The nanobody in this study covers a helical face of a cytidine deaminase from Actinomycetota, along with the edge of a neighbouring strand. The binding outcomes described here come from computer prediction, as do the structures, and none has been measured.

Target sequence: MKRVSENEKLQILAKSTAIRLERSQGAAVRDLTGRTYVATNVSLPSLTLDALEATLAAAISSGASGIEAFSIWGEPASARALTAMNEFAPQAEQV

Starting nanobody: EVQLAESGGGLVEPGGSLRLSCAASGRTSTILLMGWGRQAPGKQRELVATISAEGDSVYVDSVKGRFTISRDNAKNTVYLQMNSLKPEDTAVYYCNAHVLIGPHEPGDSWGQGTQVTVSS

Modelled complex:
Amino acid sequence: MKRVSENEKLQILAKSTAIRLERSQGAAVRDLTGRTYVATNVSLPSLTLDALEATLAAAISSGASGIEAFSIWGEPASARALTAMNEFAPQAEQV
Amino acid sequence: EVQLAESGGGLVEPGGSLRLSCAASGRTSTILLMGWGRQAPGKQRELVATISAEGDSVYVDSVKGRFTISRDNAKNTVYLQMNSLKPEDTAVYYCNAHVLIGPHEPGDSWGQGTQVTVSS
């Protein structure tokens, strides 16, 4: 029951993050301790990250040891992003 | 930081209605979601409803169809319309803001709470 509400919250966070920054893609992840990370896509000539890649980088570099759930809003995640998620947190649930 | 001010609690008979209000002040640009949690005596605090600036909302199952959350973005104010109140809705209701506490990390800010009592 509480987990269902938290997953819906994650979906809303992914959408709101993208819209607030006027980007085409947003992502939100929840780590194994319940902390949440958010980001949008990054599009520079020398650095292209989709939102899930950016969010995963923020989580990992902040000391997350795994991901419980993640949500993507807007354009779908790239194959590279999903591969990275599977490497770090193969049990993570996409919501 | 973000300060949250709740109002609108009180005593009401079963089947009655109340409307809660909460105004946010301070670093309101960091707010991603606004909402309400509640804590009944001897129980853990639970999320009741939350809403984004875009108007997307989520409710705990026990209040769906009876409670409506709404938000006035210009006033940084969130409202909870509580209809068809039941004794099990008795709790302290806390305003909640889900805010950026780091560049990519949201977290919760809570108000001081307002008592809602549903009793005959």

Residues are numbered sequentially along each chain, without an antibody numbering scheme. The target helix presents nonpolar I12, L13 and I19 among polar S16 and charged E8, K9, K15 and R20. The nanobody's CDR1 and CDR2 loops lie against it, while CDR3 also reaches the target strand running from R35 to A39. Every replacement is made in the nanobody, and each design is compared with its parent, the best design so far.

The first design carries L33R in CDR1, and predicted binding is much weaker. The parent's leucine rests against target K9 and L13, whereas the arginine variant cannot be placed reliably. A positive charge probably sits poorly between a lysine and a nonpolar side chain.

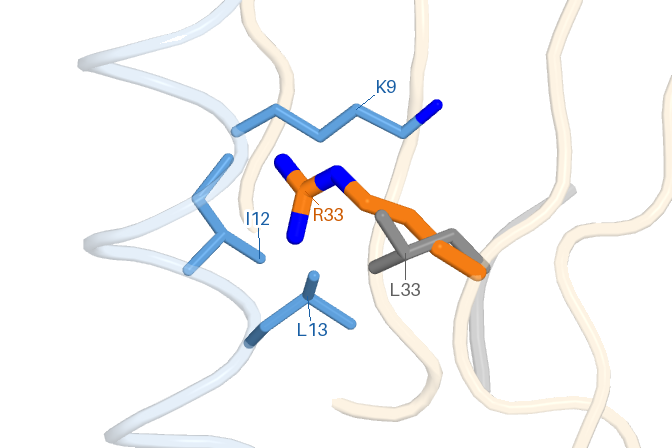
L33R near target K9, I12 and L13, overlaid on the parent's pose, with the old side chain gray, the new one orange and target residues blue. Only one of the repeated predictions is pictured each time, with dashes for its possible hydrogen bonds; the text follows the consensus of the predictions, so the two can differ.

Pairing L32Q in CDR1 with D56K in CDR2 is predicted to be very harmful. In the parent, L32 lies against target L13 and R20, while D56 touches target I12 and forms a salt bridge with K15. No dependable binding mode emerges. Lost nonpolar contact, repulsion between lysines, or both could be responsible.

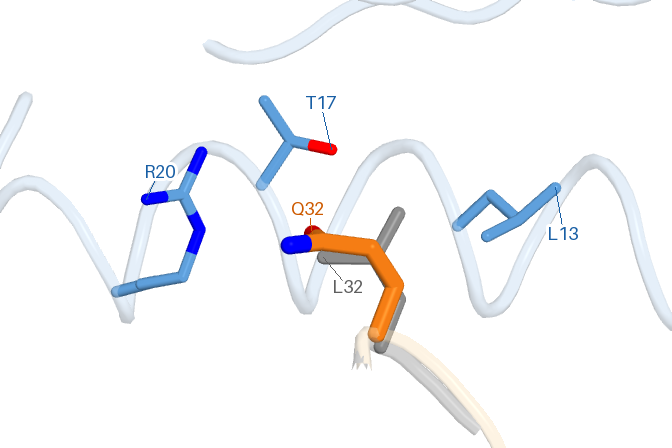
L32Q, overlaid on the parent's pose, beside target L13, T17 and R20.

With V58N in CDR2, predicted binding is far weaker. Valine packs against target E8 and I12, and without it the model finds no convincing complex. Asparagine is similar in size but polar, which suggests that this spot favors a hydrocarbon side chain.

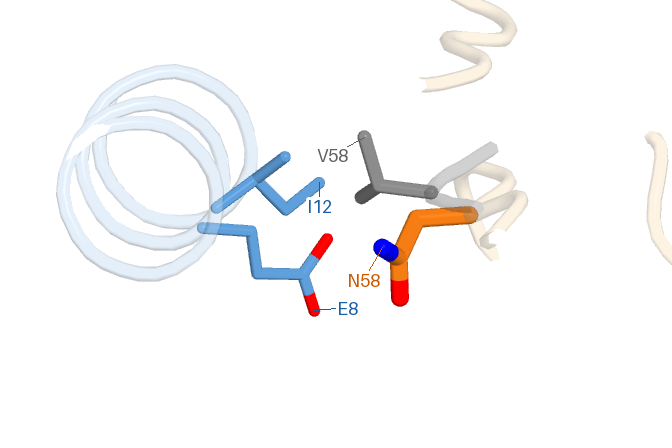
V58N with target E8 and I12.

D56Y and V58L together also give much weaker predicted binding, and the nanobody's position is again uncertain. Tyrosine cannot keep the salt bridge to target K15, and leucine changes the shape presented to target E8 and I12. Their effects cannot be separated.

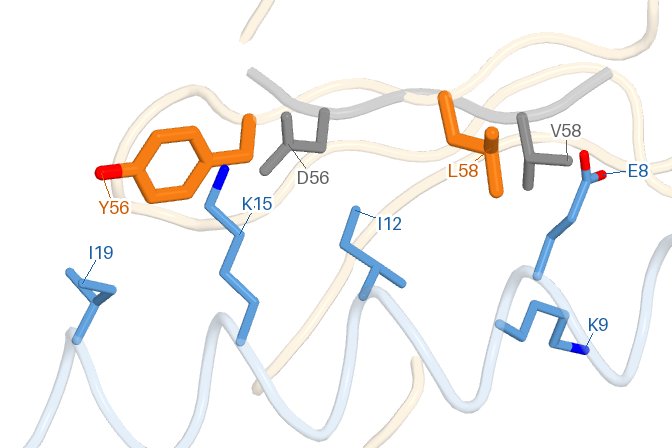
D56Y and V58L among target E8, K9, I12, K15 and I19.

The combination of E54H in CDR2 and H104T in CDR3 is predicted to be harmful. H54 still touches target I19 but lacks the glutamate's hydrogen bond to S16. T104 keeps the backbone pairing with target V38, yet loses the histidine's other hydrogen bond there and its contact with A58. A new contact between nanobody P106 and target Y37 apparently does not compensate, and the starting design remains the parent.

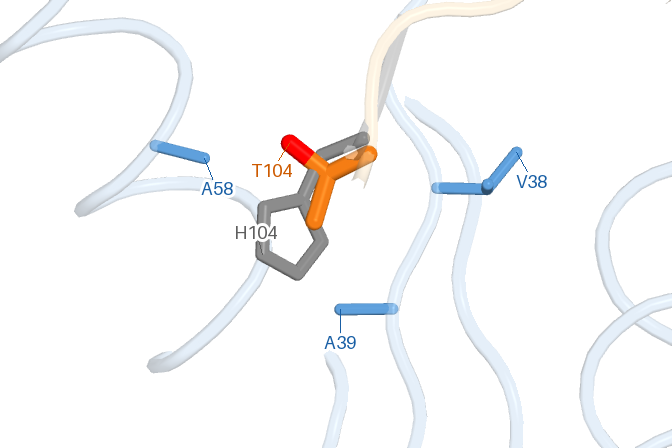
H104T with target V38, A39 and A58.

When S57T in CDR2 accompanies H98E in CDR3, predicted binding is stronger. Residue 57 only grazes target I12 in either form. H98 lies against target K9 and L13, while E98 gives up L13 and forms a salt bridge with K9. That charge pair is the likelier explanation, although it is not tested alone. This design becomes the parent.

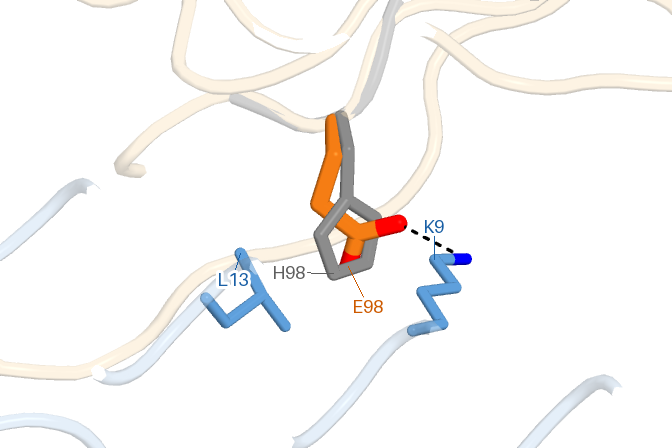
H98E with target K9 and L13.

E54I is predicted to be very harmful. Isoleucine packs against target K15 and I19 but no longer meets S16. Like the earlier histidine, it lacks the hydrogen bond to that serine, and nonpolar contact seems a poor substitute.

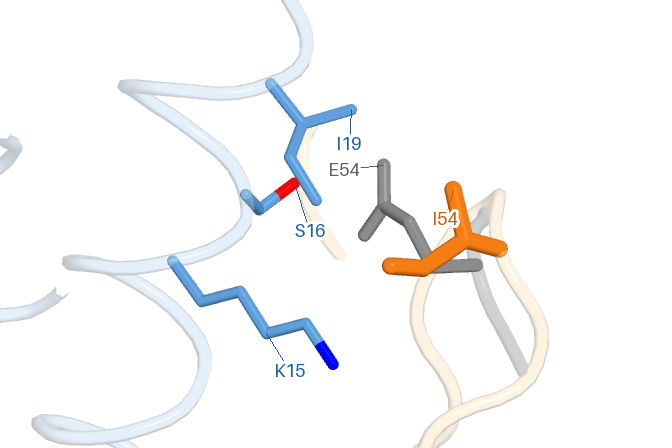
E54I beside target K15, S16 and I19.

Predicted binding is far weaker with D56N, for which no trustworthy complex is obtained. Asparagine nearly matches aspartate in shape but has no charge. This single small change points to the salt bridge with target K15 as an important anchor.

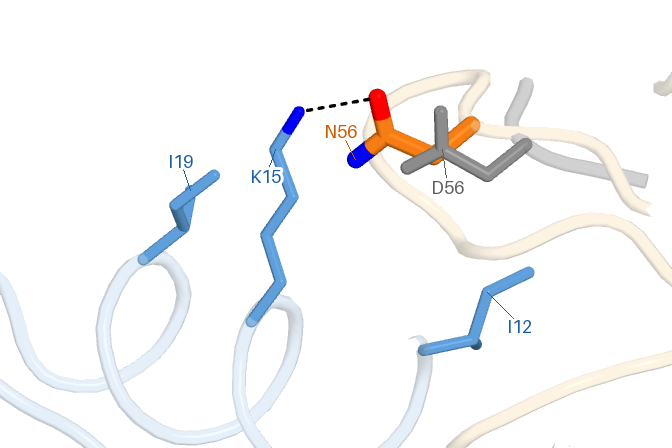
D56N with target I12, K15 and I19.

The next design joins L32I to S52T in CDR2, and its predicted binding is much weaker. In the parent, L32 contacts target L13, and S52 just brushes target I12 and S16. The variant has no well-defined placement. Both new side chains branch next to the backbone, and either might fit awkwardly against the helix.

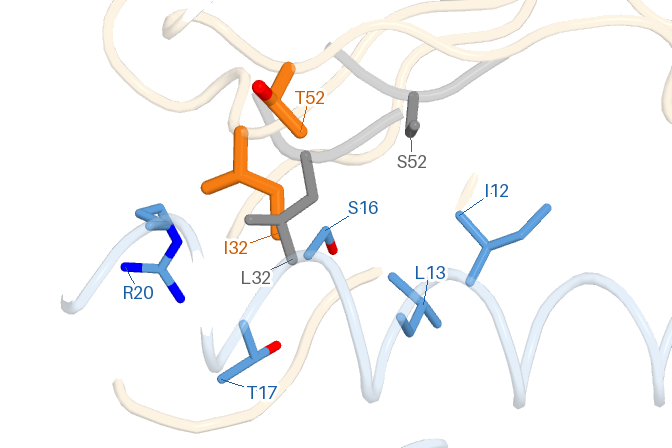
L32I and S52T near target I12, L13, S16, T17 and R20.

M34L in CDR1 together with V58I is predicted to be helpful. Residue 34 makes no consistent target contact before or after. I58 retains the valine's contacts with target E8 and I12 and exchanges S5 for K9. Isoleucine keeps valine's branching and adds a carbon, which may fill the space better, although an indirect effect of M34L remains possible. Both replacements pass into the new parent.

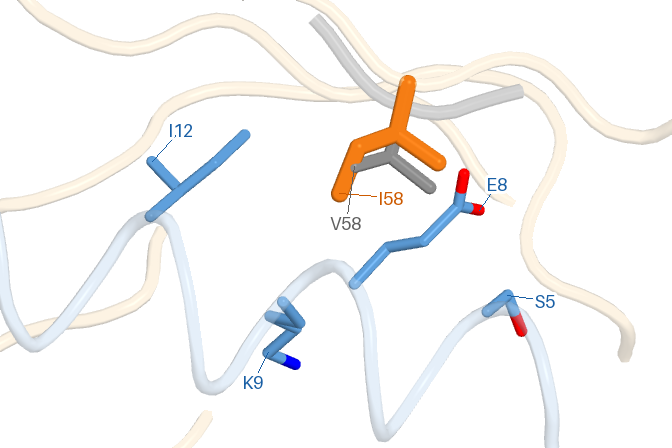
V58I among target S5, E8, K9 and I12.

P106V in CDR3 makes predicted binding stronger. Both residues pack against target T36 and V38, but valine also forms a backbone hydrogen bond with T36. Proline lacks a backbone NH, so replacing it plausibly lets the loop pair more fully with the strand. Nanobody L32 also regains contact with target R20, and nanobody E105 meets target Y37. This design is now the parent.

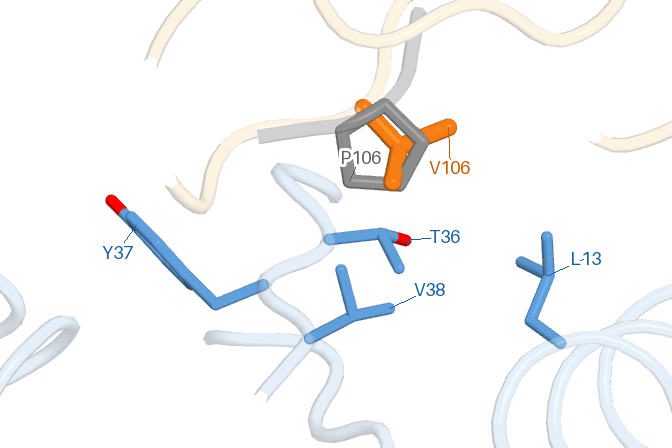
P106V with target L13, T36, Y37 and V38.

For L100V in CDR3, predicted binding is much weaker. Leucine lightly touches target R20 and V38, and valine reaches only R20. Nanobody L33 loses target I12, while nanobody E98 gains packing on target K9 and E105 a salt bridge with target R35. These mixed changes do not explain so large an effect.

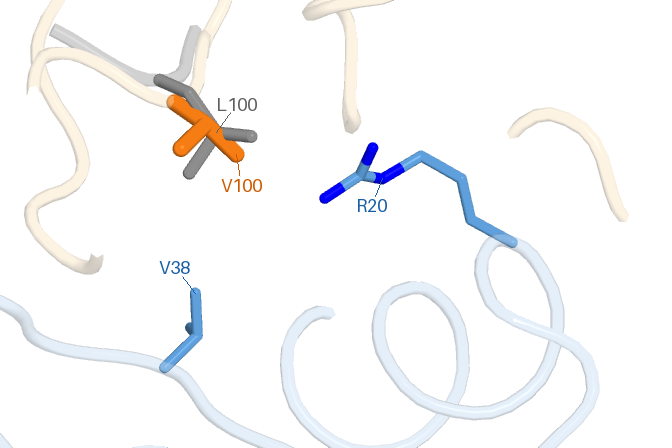
L100V near target R20 and V38.

D56F combined with E105N in CDR3 is predicted to be very harmful. F56 packs against target I12, K15 and now I19, but the salt bridge is gone. N105 touches target Y37 just as glutamate does. Nanobody L32 loses target R20, and framework residue L47 gains target S5. The missing charge at 56 is the leading suspect, given D56N.

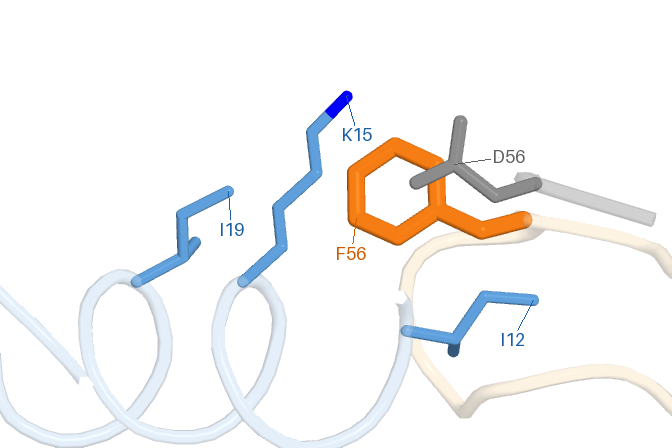
D56F against target I12, K15 and I19.

L32I, this time with S52P, yields far weaker predicted binding. I32 keeps target L13 but loses R20, and P52 lacks serine's faint contacts with the helix. Nanobody E54 loses its hydrogen bond to target S16, and D56 its contact with target I12, despite some gains in CDR3. Proline may distort CDR2, but L32I is never tested alone and may share the cause.

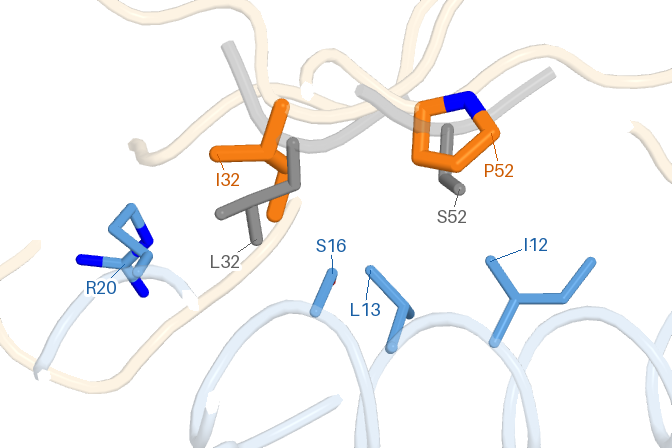
L32I and S52P near target I12, L13, S16 and R20.

With L33P and E98D, predicted binding is weaker. P33 touches target I12 and L13 as leucine does, D98 preserves the salt bridge with target K9, and nanobody N96 adds a hydrogen bond to that lysine. The contacts therefore offer no clear explanation, although proline's rigidity or aspartate's shorter reach could matter.

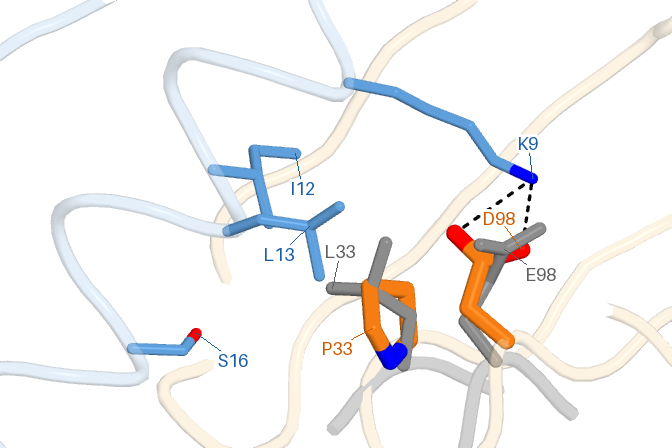
L33P and E98D with target K9, I12, L13 and S16.

D56P is predicted to be very harmful. Proline only skims target I12 and K15 and forms no salt bridge. Nanobody I58 also loses contact with target K9, although E98 gains packing there. Like every other replacement tried at 56, this one removes the negative charge facing K15.

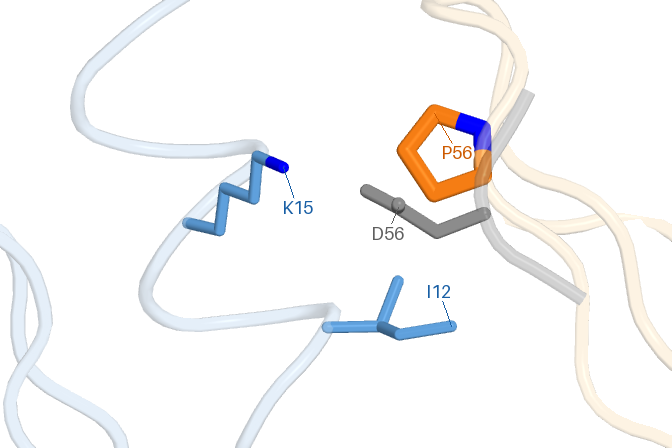
D56P with target I12 and K15.

The best design overall is the one that introduces P106V and inherits M34L, S57T, V58I and H98E. Its predicted binding is much stronger than that of the starting nanobody, and its interface is modelled with confidence.

Final nanobody: EVQLAESGGGLVEPGGSLRLSCAASGRTSTILLLGWGRQAPGKQRELVATISAEGDTIYVDSVKGRFTISRDNAKNTVYLQMNSLKPEDTAVYYCNAEVLIGPHEVGDSWGQGTQVTVSS

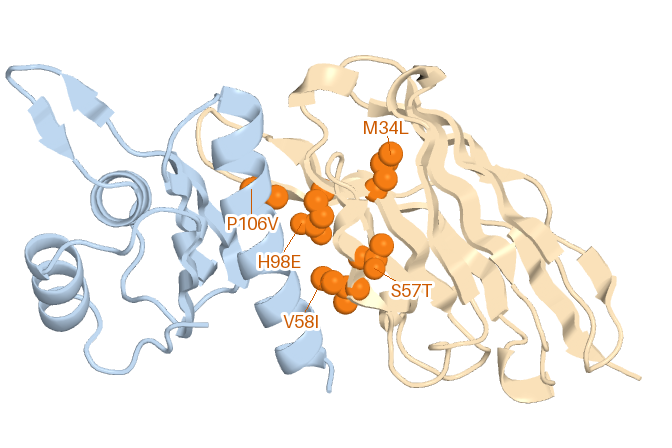
The final complex, with the target pale blue, the nanobody pale orange and side chains that differ from the start as orange spheres.

Against this target, the predictions favor a nonpolar core bordered by acidic side chains. Nanobody L32, L33 and I58 cover target I12 and L13 and the neighbouring long side chains. Around them, nanobody D56 pairs with target K15, E98 pairs with target K9, and E54 hydrogen-bonds to target S16. At the strand, the favored CDR3 makes backbone hydrogen bonds from H104 to target V38 and from V106 to target T36, with a nonpolar residue other than proline at 106.

The predictions disfavor losing the negative charge at nanobody position 56, even in exchange for more packing. They also argue against a positive charge at 33, a polar side chain at 58 and a purely nonpolar one at 54. Leucine is favored over valine at 100 despite its slight contact, and the evidence from paired replacements, though less certain, supports keeping L32 and S52.